Interviewer: The surface this binder covers is a largely greasy stretch of helices edged with charged residues. It belongs to a DUF3077 domain-containing protein from Stenotrophomonas, and the binder is a 79-residue minibinder. Here are the two chains.
Target: MNAKHVPFPGSGHNDPANTEDAVPDSHGFIANLQRIGAGASSDGHPWPEPKLPIGRRIQLADADCALAGLRIVHEVMLAAERSRQHGGPEHDVGPRVMEGLMMACLELGTHAAERVRPR
Starting binder: MSELKAFLEIVADVLEINDLDDEDIIEELKEVVDSVDDDDDDDDEDVIEAFEKIIELARGTGTYYFYQIVLNILEYLLS

The two are predicted to dock like this:
């Protein structure tokens, strides 16, 4: 069980990046998530290219985990929209939840793209 | 807080239908959904605390990132 090092960075800026300079030092929260380094991809196995440097394998494992989360967020968004179209009002998640899901998609996609980019 | 309950119900359903997590974790999430009172603000702290337990159970899995996103959305809704 290699559960100890998979925080996903980037969540500390729910605001646009331009507006976070007044926030108290939130690097502690994000840094704690990042220090739990990912040795494992979303399926629990190490990234399978053993010739890559360990840092690169961790980046790709992190991107894989972000893409897995993105797929689940898309499933939730699809289900929420279907419930809005076909369900009663008690099944409507509301526009704030939908905006949060859209923000999550943007963050997860951006995070994954940054991790797969060659450095 | 009917929007919160609707959201968490969908989250639980998606995880169960796609077989994306342990049945014990999904059942714990369903208990959180059942505990949400539509008009009781005191439930917000209990929901967050219960959800934090779920995050600890999911640590080291692909669903861990998803649960962090759900927590961020919950905090956004409560702001």
What meets what at this surface?

Designer: On the target, Ile72, Val73, Val76, Ala79 and Ala80 give one greasy helical stretch, and Val97, Gly100, Leu101, Ala104 and Leu108 give another. Glu75, Arg96 and Glu99 add charge, and a loop carries Asp92 and Val93. The binder covers this with its helices 1 and 4. From helix 1, Phe7 meets Val97, while Ile10, Val11 and Val14 gather around Val76. From helix 4, Phe66 sits on Ile72, Val73 and Val76, Ile73 on Gly100 and Leu101, and Tyr76 hydrogen-bonds to Glu99. Both the structures and the changes in binding are predicted, not measured.

Interviewer: Start with the loop ahead of helix 1. After Glu3→Asn, how well does this binder bind?

Designer: Probably about as well as before, so the starting design remains the current lead. Glu3 rests on the target's Val93 and Gly94. Asn3 keeps Val93, gives up Gly94, and its side chain hydrogen-bonds to the backbone of Asp92. Binder Phe7 also picks up Val76. A neutral amide plausibly suits the neighborhood of acidic Asp92, but the prediction shows no clear benefit.

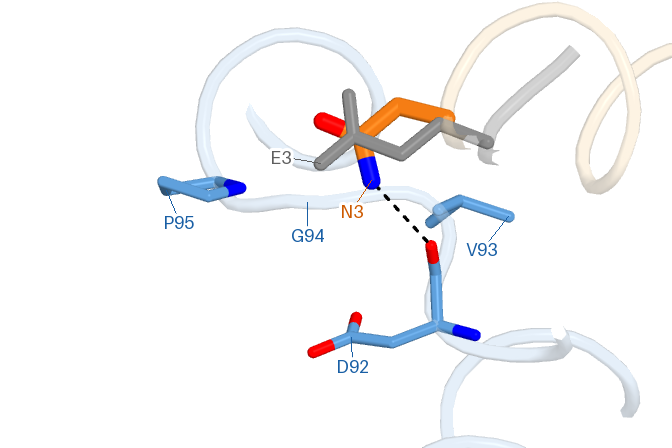
Glu3→Asn beside the target's Asp92, Val93, Gly94 and Pro95, with the old side chain in gray, the new one in orange and the target in blue. Throughout, dashed lines are the polar contacts of just the one model drawn; the text follows the consensus of the predictions, so the two can differ.

Interviewer: Now the far end of helix 4. Is binding impaired by Leu77→Asn?

Designer: Not at all; it is predicted to be enhanced, and this candidate becomes the current lead. Residue 77 touches the target's Arg96 and Val97 both before and after. The binder shifts, though: Phe7 now reaches Val76, Val93 and Leu101 as well as Val97, while Ala6 loses Val93. A polar side chain probably fits well beside charged Arg96, and the fuller burial of Phe7 may matter too.

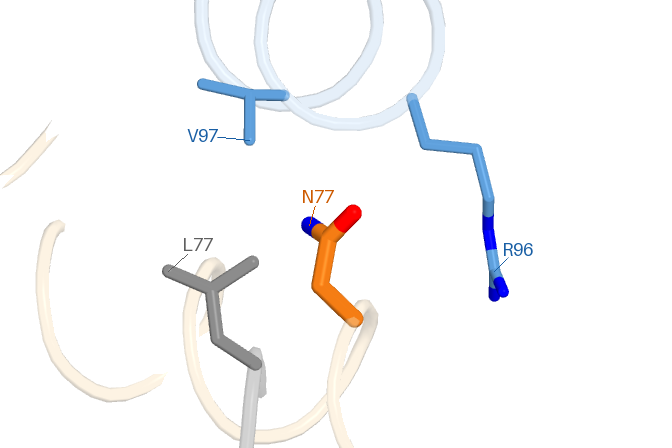
Leu77→Asn next to the target's Arg96 and Val97.

Interviewer: Does Tyr65→His + Phe66→Trp + Ile73→Tyr, all in helix 4, give better affinity for the target than the current lead has?

Designer: No, much poorer predicted affinity; the lead stays. Tyr65 hydrogen-bonds to the target's Asp62 and touches Cys65 and Ala66, whereas His65 holds nothing steadily. Trp66 keeps Ile72 and Val73 but loses Val76. Tyr73 gains a hydrogen bond to Glu99 and touches Met103, yet drops Val97 and Leu101. Tyr76 loses its own bond to Glu99. The larger side chains may be crowding this surface, though the three mutations can't be separated.

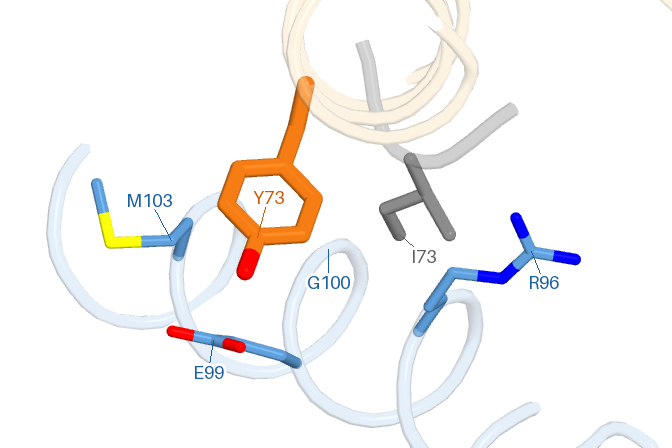
Ile73→Tyr near the target's Arg96, Glu99, Gly100 and Met103, with the old binder laid onto the new pose.

Interviewer: Can you tell me, is the Phe7→Leu + Gly60→Leu + Tyr64→Thr candidate better, worse or the same as the current lead for binding the target?

Designer: Much worse, by prediction, and it is set aside. In helix 1, Phe7 touches Val76, Val93, Val97 and Leu101; Leu7 keeps only Val97. In the loop before helix 4, Leu60 just grazes Ile30. Residue 64, in helix 4, has no steady target contact either way. Phe66 also loses Val76. Leucine's smaller, non-aromatic side chain probably fills the greasy site less well.

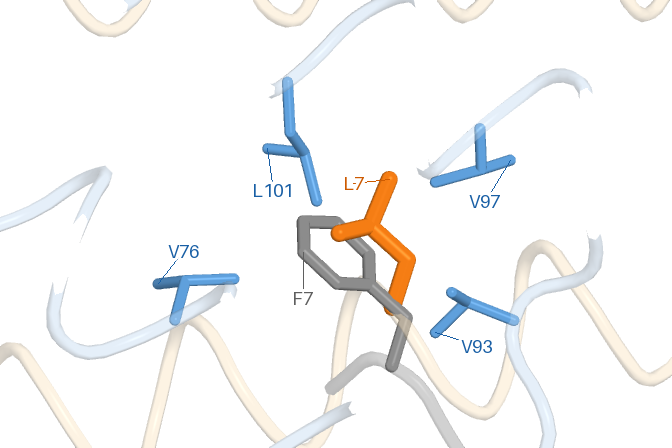
Phe7→Leu among the target's Val76, Val93, Val97 and Leu101.

Interviewer: Assess whether Phe7→Lys + Arg59→Lys + Tyr64→Phe is likely to gain or lose affinity for the target.

Designer: Likely to lose affinity, and by a wide margin, so the lead is unchanged. The prediction offers no dependable placement for this candidate, which leaves its new contacts unreadable. Of the three original residues, only Phe7 has steady target contacts, all with greasy residues. A charged lysine there is a plausible culprit, although the mutations arrive together.

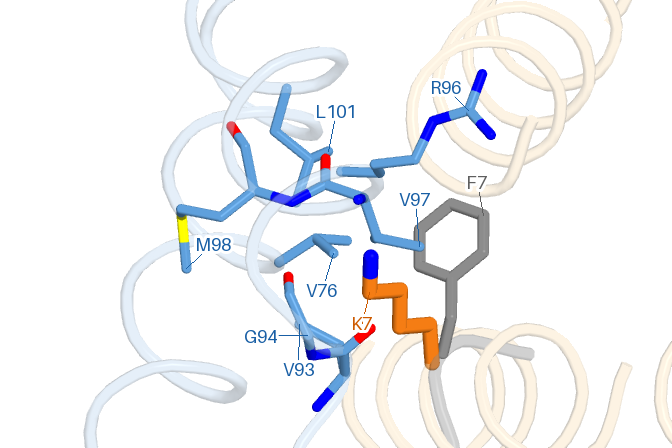
Phe7→Lys, with the variant laid onto the earlier design's pose, near the target's Val76, Val93, Gly94, Arg96, Val97, Met98 and Leu101.

Interviewer: In terms of binding, is Ala6→Val + Phe7→Leu + Val11→Tyr, all in helix 1, an improvement or a regression?

Designer: A regression, by prediction; the lead holds. Val6 keeps the target's His91 and adds Val93. Against that, Leu7 again retains only Val97, and Tyr11 loses the Val76 contact that Val11 makes. Asn18 gains a hydrogen bond to Glu75. The loss of greasy contact probably outweighs these gains.

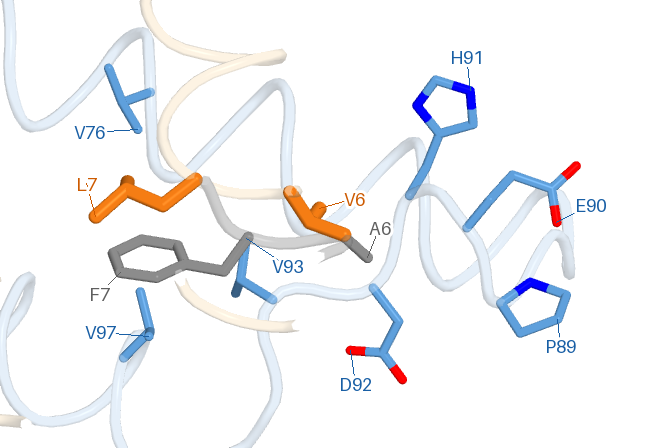
Ala6→Val and Phe7→Leu near the target's Val76, Pro89, Glu90, His91, Asp92, Val93 and Val97.

Interviewer: After Phe7→Ile + Arg59→Ala + Gly62→Gln, how well does this binder bind?

Designer: Probably less well than before, so it is not carried forward. Ile7 keeps the target's Val93 and Val97 but loses Val76 and Leu101. Residue 59, in the loop before helix 4, has no steady contact in either form. Gln62, in the same loop, still grazes Ser42 but no longer Ala68. Tyr76 also lets go of Arg96. Isoleucine, being greasy but smaller than phenylalanine, probably covers too little here.

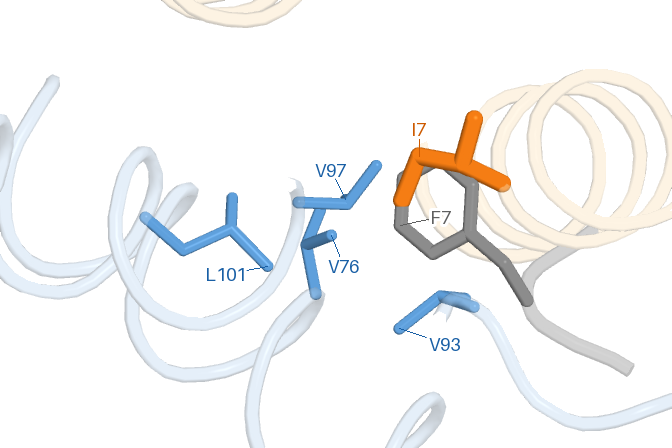
Phe7→Ile facing the target's Val76, Val93, Val97 and Leu101.

Interviewer: Is binding impaired by Tyr64→Trp + Phe66→Trp + Ile73→Thr in helix 4?

Designer: Yes, it is predicted to be impaired, and the lead stays. Residue 64 has no steady contact before or after. Trp66 exchanges Val76 for Gly69 and Leu108 while keeping Ile72 and Val73. Thr73 retains Gly100 but loses Val97 and Leu101, and Tyr65 drops Cys65. Asn18 gains contacts with Arg71 and Ile72. Threonine's polarity may suit the greasy patch poorly, but no single mutation can be blamed.

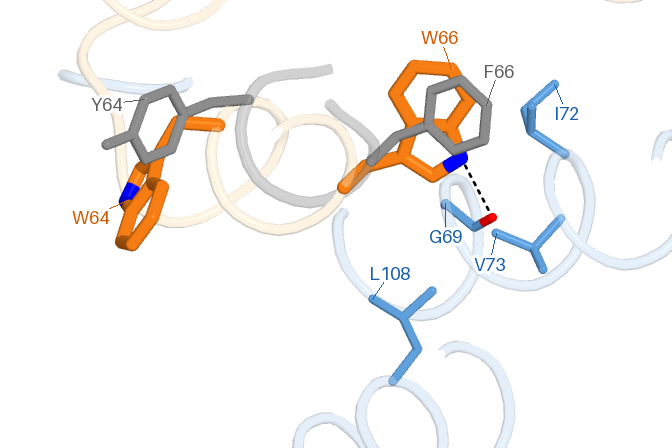
Tyr64→Trp and Phe66→Trp near the target's Gly69, Ile72, Val73 and Leu108, with the old binder laid onto the new pose.

Interviewer: Does Val14→Asn, a lone mutation in helix 1, give better affinity for the target than the current lead has?

Designer: No, poorer predicted affinity; Val14 stays. Val14 sits firmly on the target's Glu75 and Val76. Asn14 only grazes those two and Ala79. Asn18 gains a hydrogen bond to Glu75, evidently without making up the difference. Since nothing else is mutated, the drop belongs to this position, probably because a polar side chain is a weaker partner for Val76.

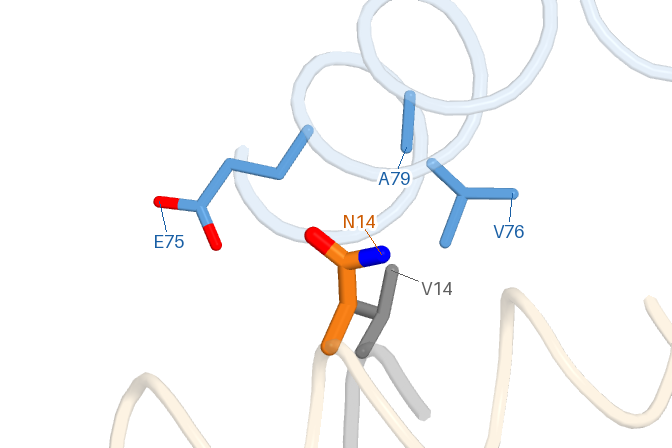
Val14→Asn beside the target's Glu75, Val76 and Ala79.

Interviewer: Is the Phe7→Trp + Phe66→Tyr + Ile69→Phe candidate better, worse or the same as the current lead for binding the target?

Designer: Much worse, by prediction, and it goes no further. The original residues cover a wide greasy area: Phe7 as described, Phe66 on Ile72, Val73 and Val76, and helix 4's Ile69 on Ala104 and Leu108. No trustworthy pose emerges for the replacements, so their contacts remain unknown. Added bulk at positions 7 and 69 may be hard to accommodate.

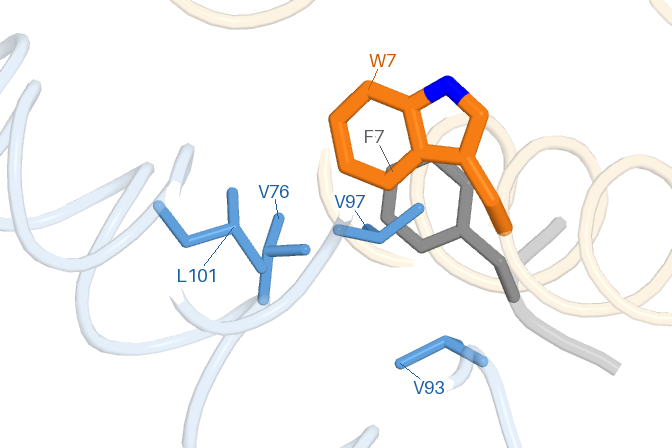
Phe7→Trp near the target's Val76, Val93, Val97 and Leu101.

Interviewer: Assess whether Phe7→Thr + Leu20→Ile + Ile69→Trp is likely to gain or lose affinity.

Designer: Likely to lose a great deal of affinity; the lead is kept. Leu20, in the loop after helix 1, normally rests on the target's Ile72. Once more, the new arrangement is too uncertain to read. Threonine is smaller and more polar than Phe7, while tryptophan is far bulkier than Ile69. Either could disturb the greasy contacts, and the prediction doesn't tell them apart.

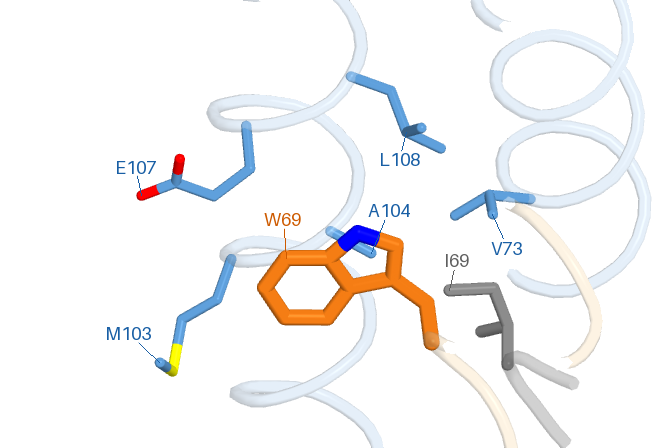
Ile69→Trp near the target's Val73, Met103, Ala104, Glu107 and Leu108.

Interviewer: In terms of binding, is Gly62→Lys alone, in the loop before helix 4, an improvement or a regression?

Designer: Neither; it is predicted to perform on par, so the lead does not change. Gly62 only grazes the target's Ser42 and Ala68, and Lys62 only grazes Ser42. With so little contact either way, a small effect is unsurprising.

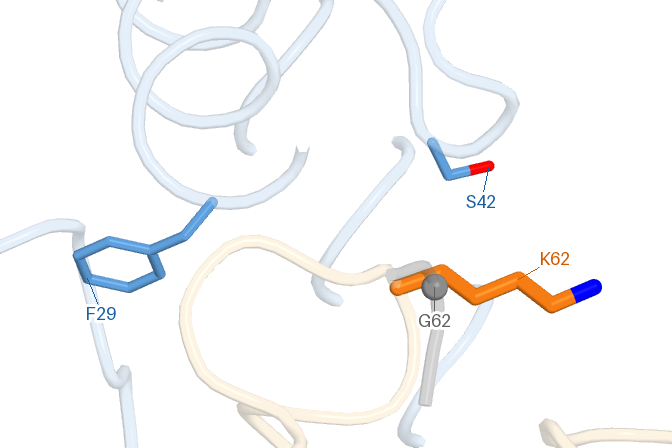
Gly62→Lys near the target's Phe29 and Ser42.

Interviewer: After Glu3→Asn + Gly62→Lys + Ile69→Ser, how well does this binder bind?

Designer: Probably better than before, and this candidate becomes the current lead. Asn3 rests on the target's Val93, and Lys62 now settles on Ser42. Ser69 only skims Val73, Ala104 and Leu108, but neighboring Tyr65 gains Asp62, Leu108 and His111. Perhaps the smaller serine leaves room for the tyrosine. The first two mutations each look neutral alone, Glu3→Asn having been tested on the starting design, but Ile69→Ser is never isolated.

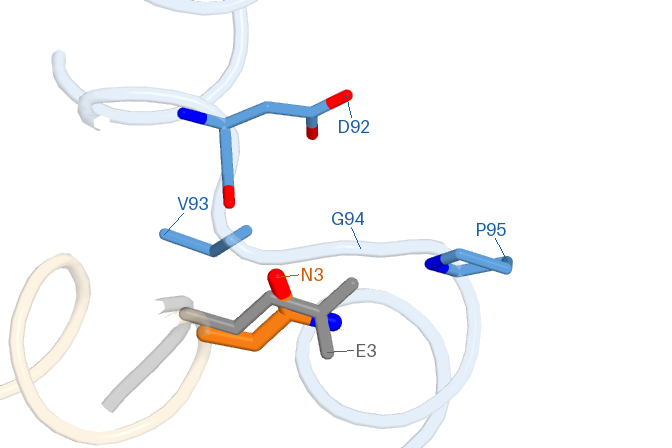
Glu3→Asn beside the target's Asp92, Val93, Gly94 and Pro95.

Interviewer: Is binding impaired by Asn18→Lys, near the end of helix 1?

Designer: No, it is predicted to be preserved, though not improved, so the lead keeps Asn18. Asn18 merely grazes the target's Glu75, while Lys18 rests on it and forms a salt bridge. Opposite charges explain that attraction. Meanwhile, Ile10 loses Val76, which may offset the gain.

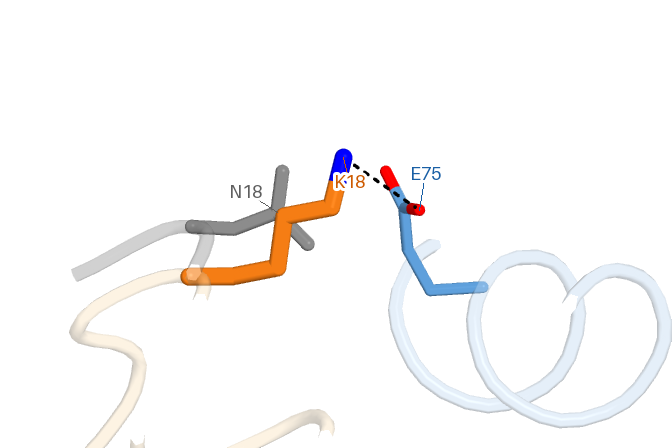
Asn18→Lys facing the target's Glu75.

Interviewer: Does Arg59→Asn + Phe66→Tyr + Asn77→Ala give better affinity than the current lead has?

Designer: No, poorer predicted affinity; the lead stands. Asn59 loses Arg59's contact with the target's Ile36. Tyr66 keeps all of Phe66's contacts. Ala77 still touches Arg96 and Val97 but lacks the side-chain hydrogen bond that Asn77 makes to the backbone of Val97. Asn3 gains hydrogen bonds with Glu90, Asp92 and Val93, yet Val11 loses Val76. Alanine's inability to replace that polar contact may contribute.

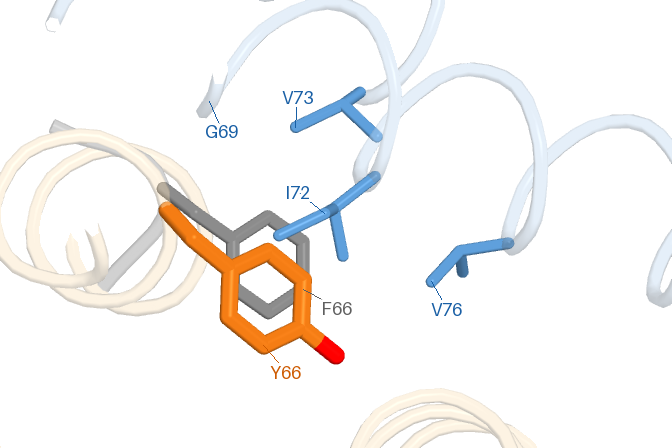
Phe66→Tyr near the target's Gly69, Ile72, Val73 and Val76.

Interviewer: Is the Phe66→Asp + Ser69→Asp + Asn77→Glu candidate better, worse or the same as the current lead for binding the target?

Designer: Much worse, by prediction, and it is dropped. All three mutations put negative charge into helix 4, and no reliable pose results. Phe66 normally sits against Ile72, Val73 and Val76, a poor setting for a charged aspartate. That is the likeliest trouble, though the mutations can't be untangled.

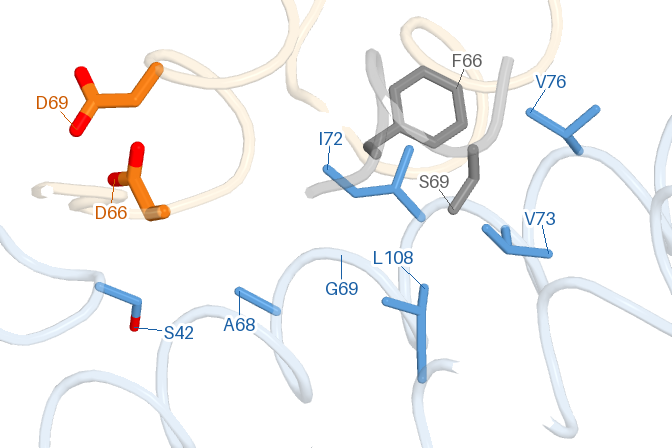
Phe66→Asp and Ser69→Asp, laid onto the earlier design's pose, near the target's Ser42, Ala68, Gly69, Ile72, Val73, Val76 and Leu108.

Interviewer: Assess whether Ala12→Val + Asn18→His + Ile73→Val is likely to gain or lose affinity.

Designer: Likely to gain affinity, so this becomes the current lead. Residue 12, in helix 1, has no steady target contact in either form. His18 rests on the target's Glu75 and hydrogen-bonds to it, where Asn18 only grazes it. In helix 4, Val73 keeps Ile73's contacts with Val97, Gly100 and Leu101. The polar match at Glu75 is the visible gain, but the contacts don't settle how the credit divides.

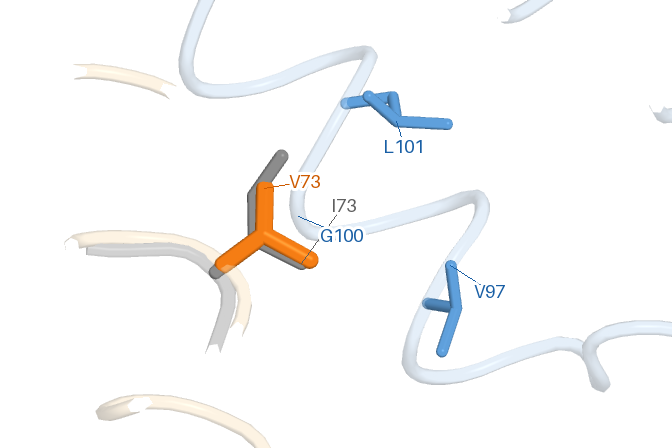
Ile73→Val near the target's Val97, Gly100 and Leu101.

Interviewer: In terms of binding, is Ile10→Met + Leu20→Pro + Glu56→Lys an improvement or a regression?

Designer: A large regression, by prediction; the lead is retained. In helix 1, Met10 keeps the target's Ala80 and gains Val93 but loses Val76. Pro20 no longer touches Ile72. Residue 56, in helix 3, has no steady contact before or after. Lost greasy contact probably contributes, although it seems modest for so large a drop.

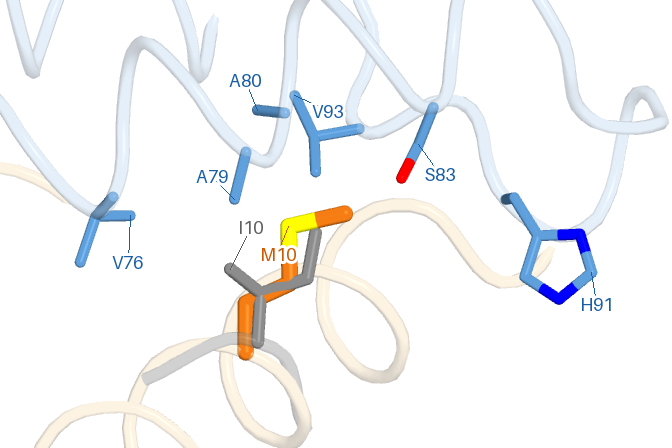
Ile10→Met near the target's Val76, Ala79, Ala80, Ser83, His91 and Val93.

Interviewer: After Phe7→Tyr + Phe66→Leu + Tyr76→Arg, how well does this binder bind?

Designer: Probably far less well than before, so the lead is unchanged. Tyr7 keeps every contact of Phe7. Leu66 holds only the target's Ile72, losing Val73 and Val76. Arg76 keeps its backbone hydrogen bond to Arg96 and forms a salt bridge with Glu99, but its side chain no longer rests on Arg96. Asn77 loses Val97 altogether. Leucine's smaller, non-aromatic side chain may account for part of the decline.

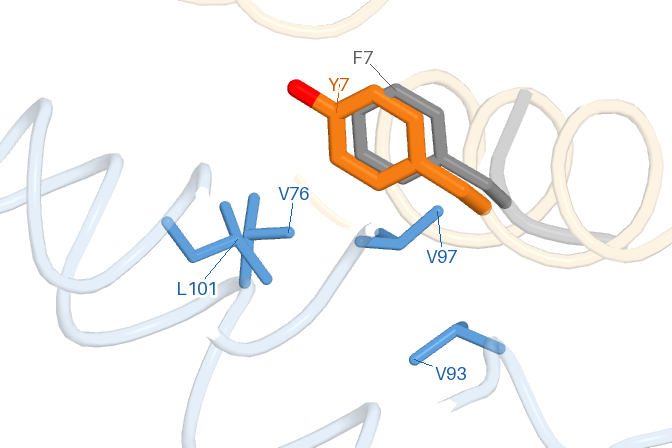
Phe7→Tyr among the target's Val76, Val93, Val97 and Leu101.

Interviewer: Which design stands as the best overall?

Designer: The Ala12→Val + Asn18→His + Ile73→Val candidate, which also carries Glu3→Asn, Gly62→Lys, Ile69→Ser and Leu77→Asn. It is predicted to bind far better than the starting design.
Best design: MSNLKAFLEIVVDVLEIHDLDDEDIIEELKEVVDSVDDDDDDDDEDVIEAFEKIIELARGTKTYYFYQSVLNVLEYNLS

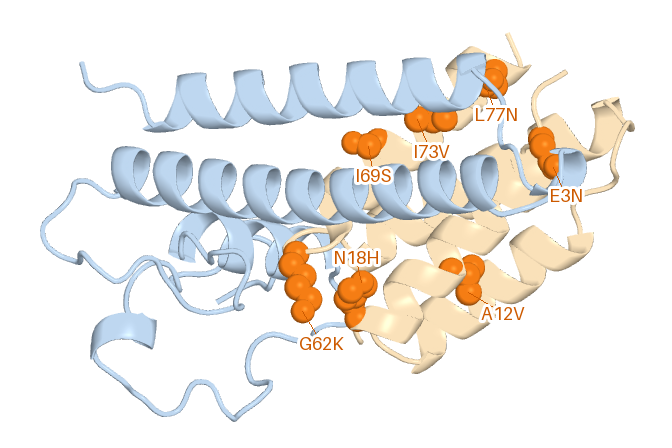
The whole final complex, with the target in pale blue, the binder in pale orange and the side chains that differ from the start shown as orange spheres.

Interviewer: So what does this target want from a binder?

Designer: The predictions favor a greasy core with polar contacts around it. At position 7, phenylalanine spans Val76, Val93, Val97 and Leu101; every group replacing it does worse, even the one where tyrosine keeps those contacts. Position 66 also favors phenylalanine, with Trp, Tyr, Leu and Asp all appearing only in weaker groups. Valine at position 14 has the clearest support, because Asn alone weakens predicted binding. Ile10, Val11 and Leu20 add greasy contacts, though each is tested only within a group.

At position 73, a compact greasy residue looks best: valine belongs to an improved group, while Tyr and Thr belong to weaker ones. At position 69, serine accompanies a gain, whereas Phe, Trp and Asp accompany large losses. Tyr65 and Tyr76 pair greasy contact with hydrogen bonds to Asp62 and Glu99.

Around the edge, Asn77 is well supported, since it improves the prediction alone. Position 18 faces Glu75: lysine alone is neutral, and histidine arrives with a gain. Positions 3 and 62 tolerate Asn and Lys with little change.

What to avoid, then, is charge against the greasy center, shrinking Phe7 or Phe66, and bulky aromatics at position 69. Most of these warnings come from combined mutations, so they are leanings rather than rules, and whether any of these designs really binds remains unknown.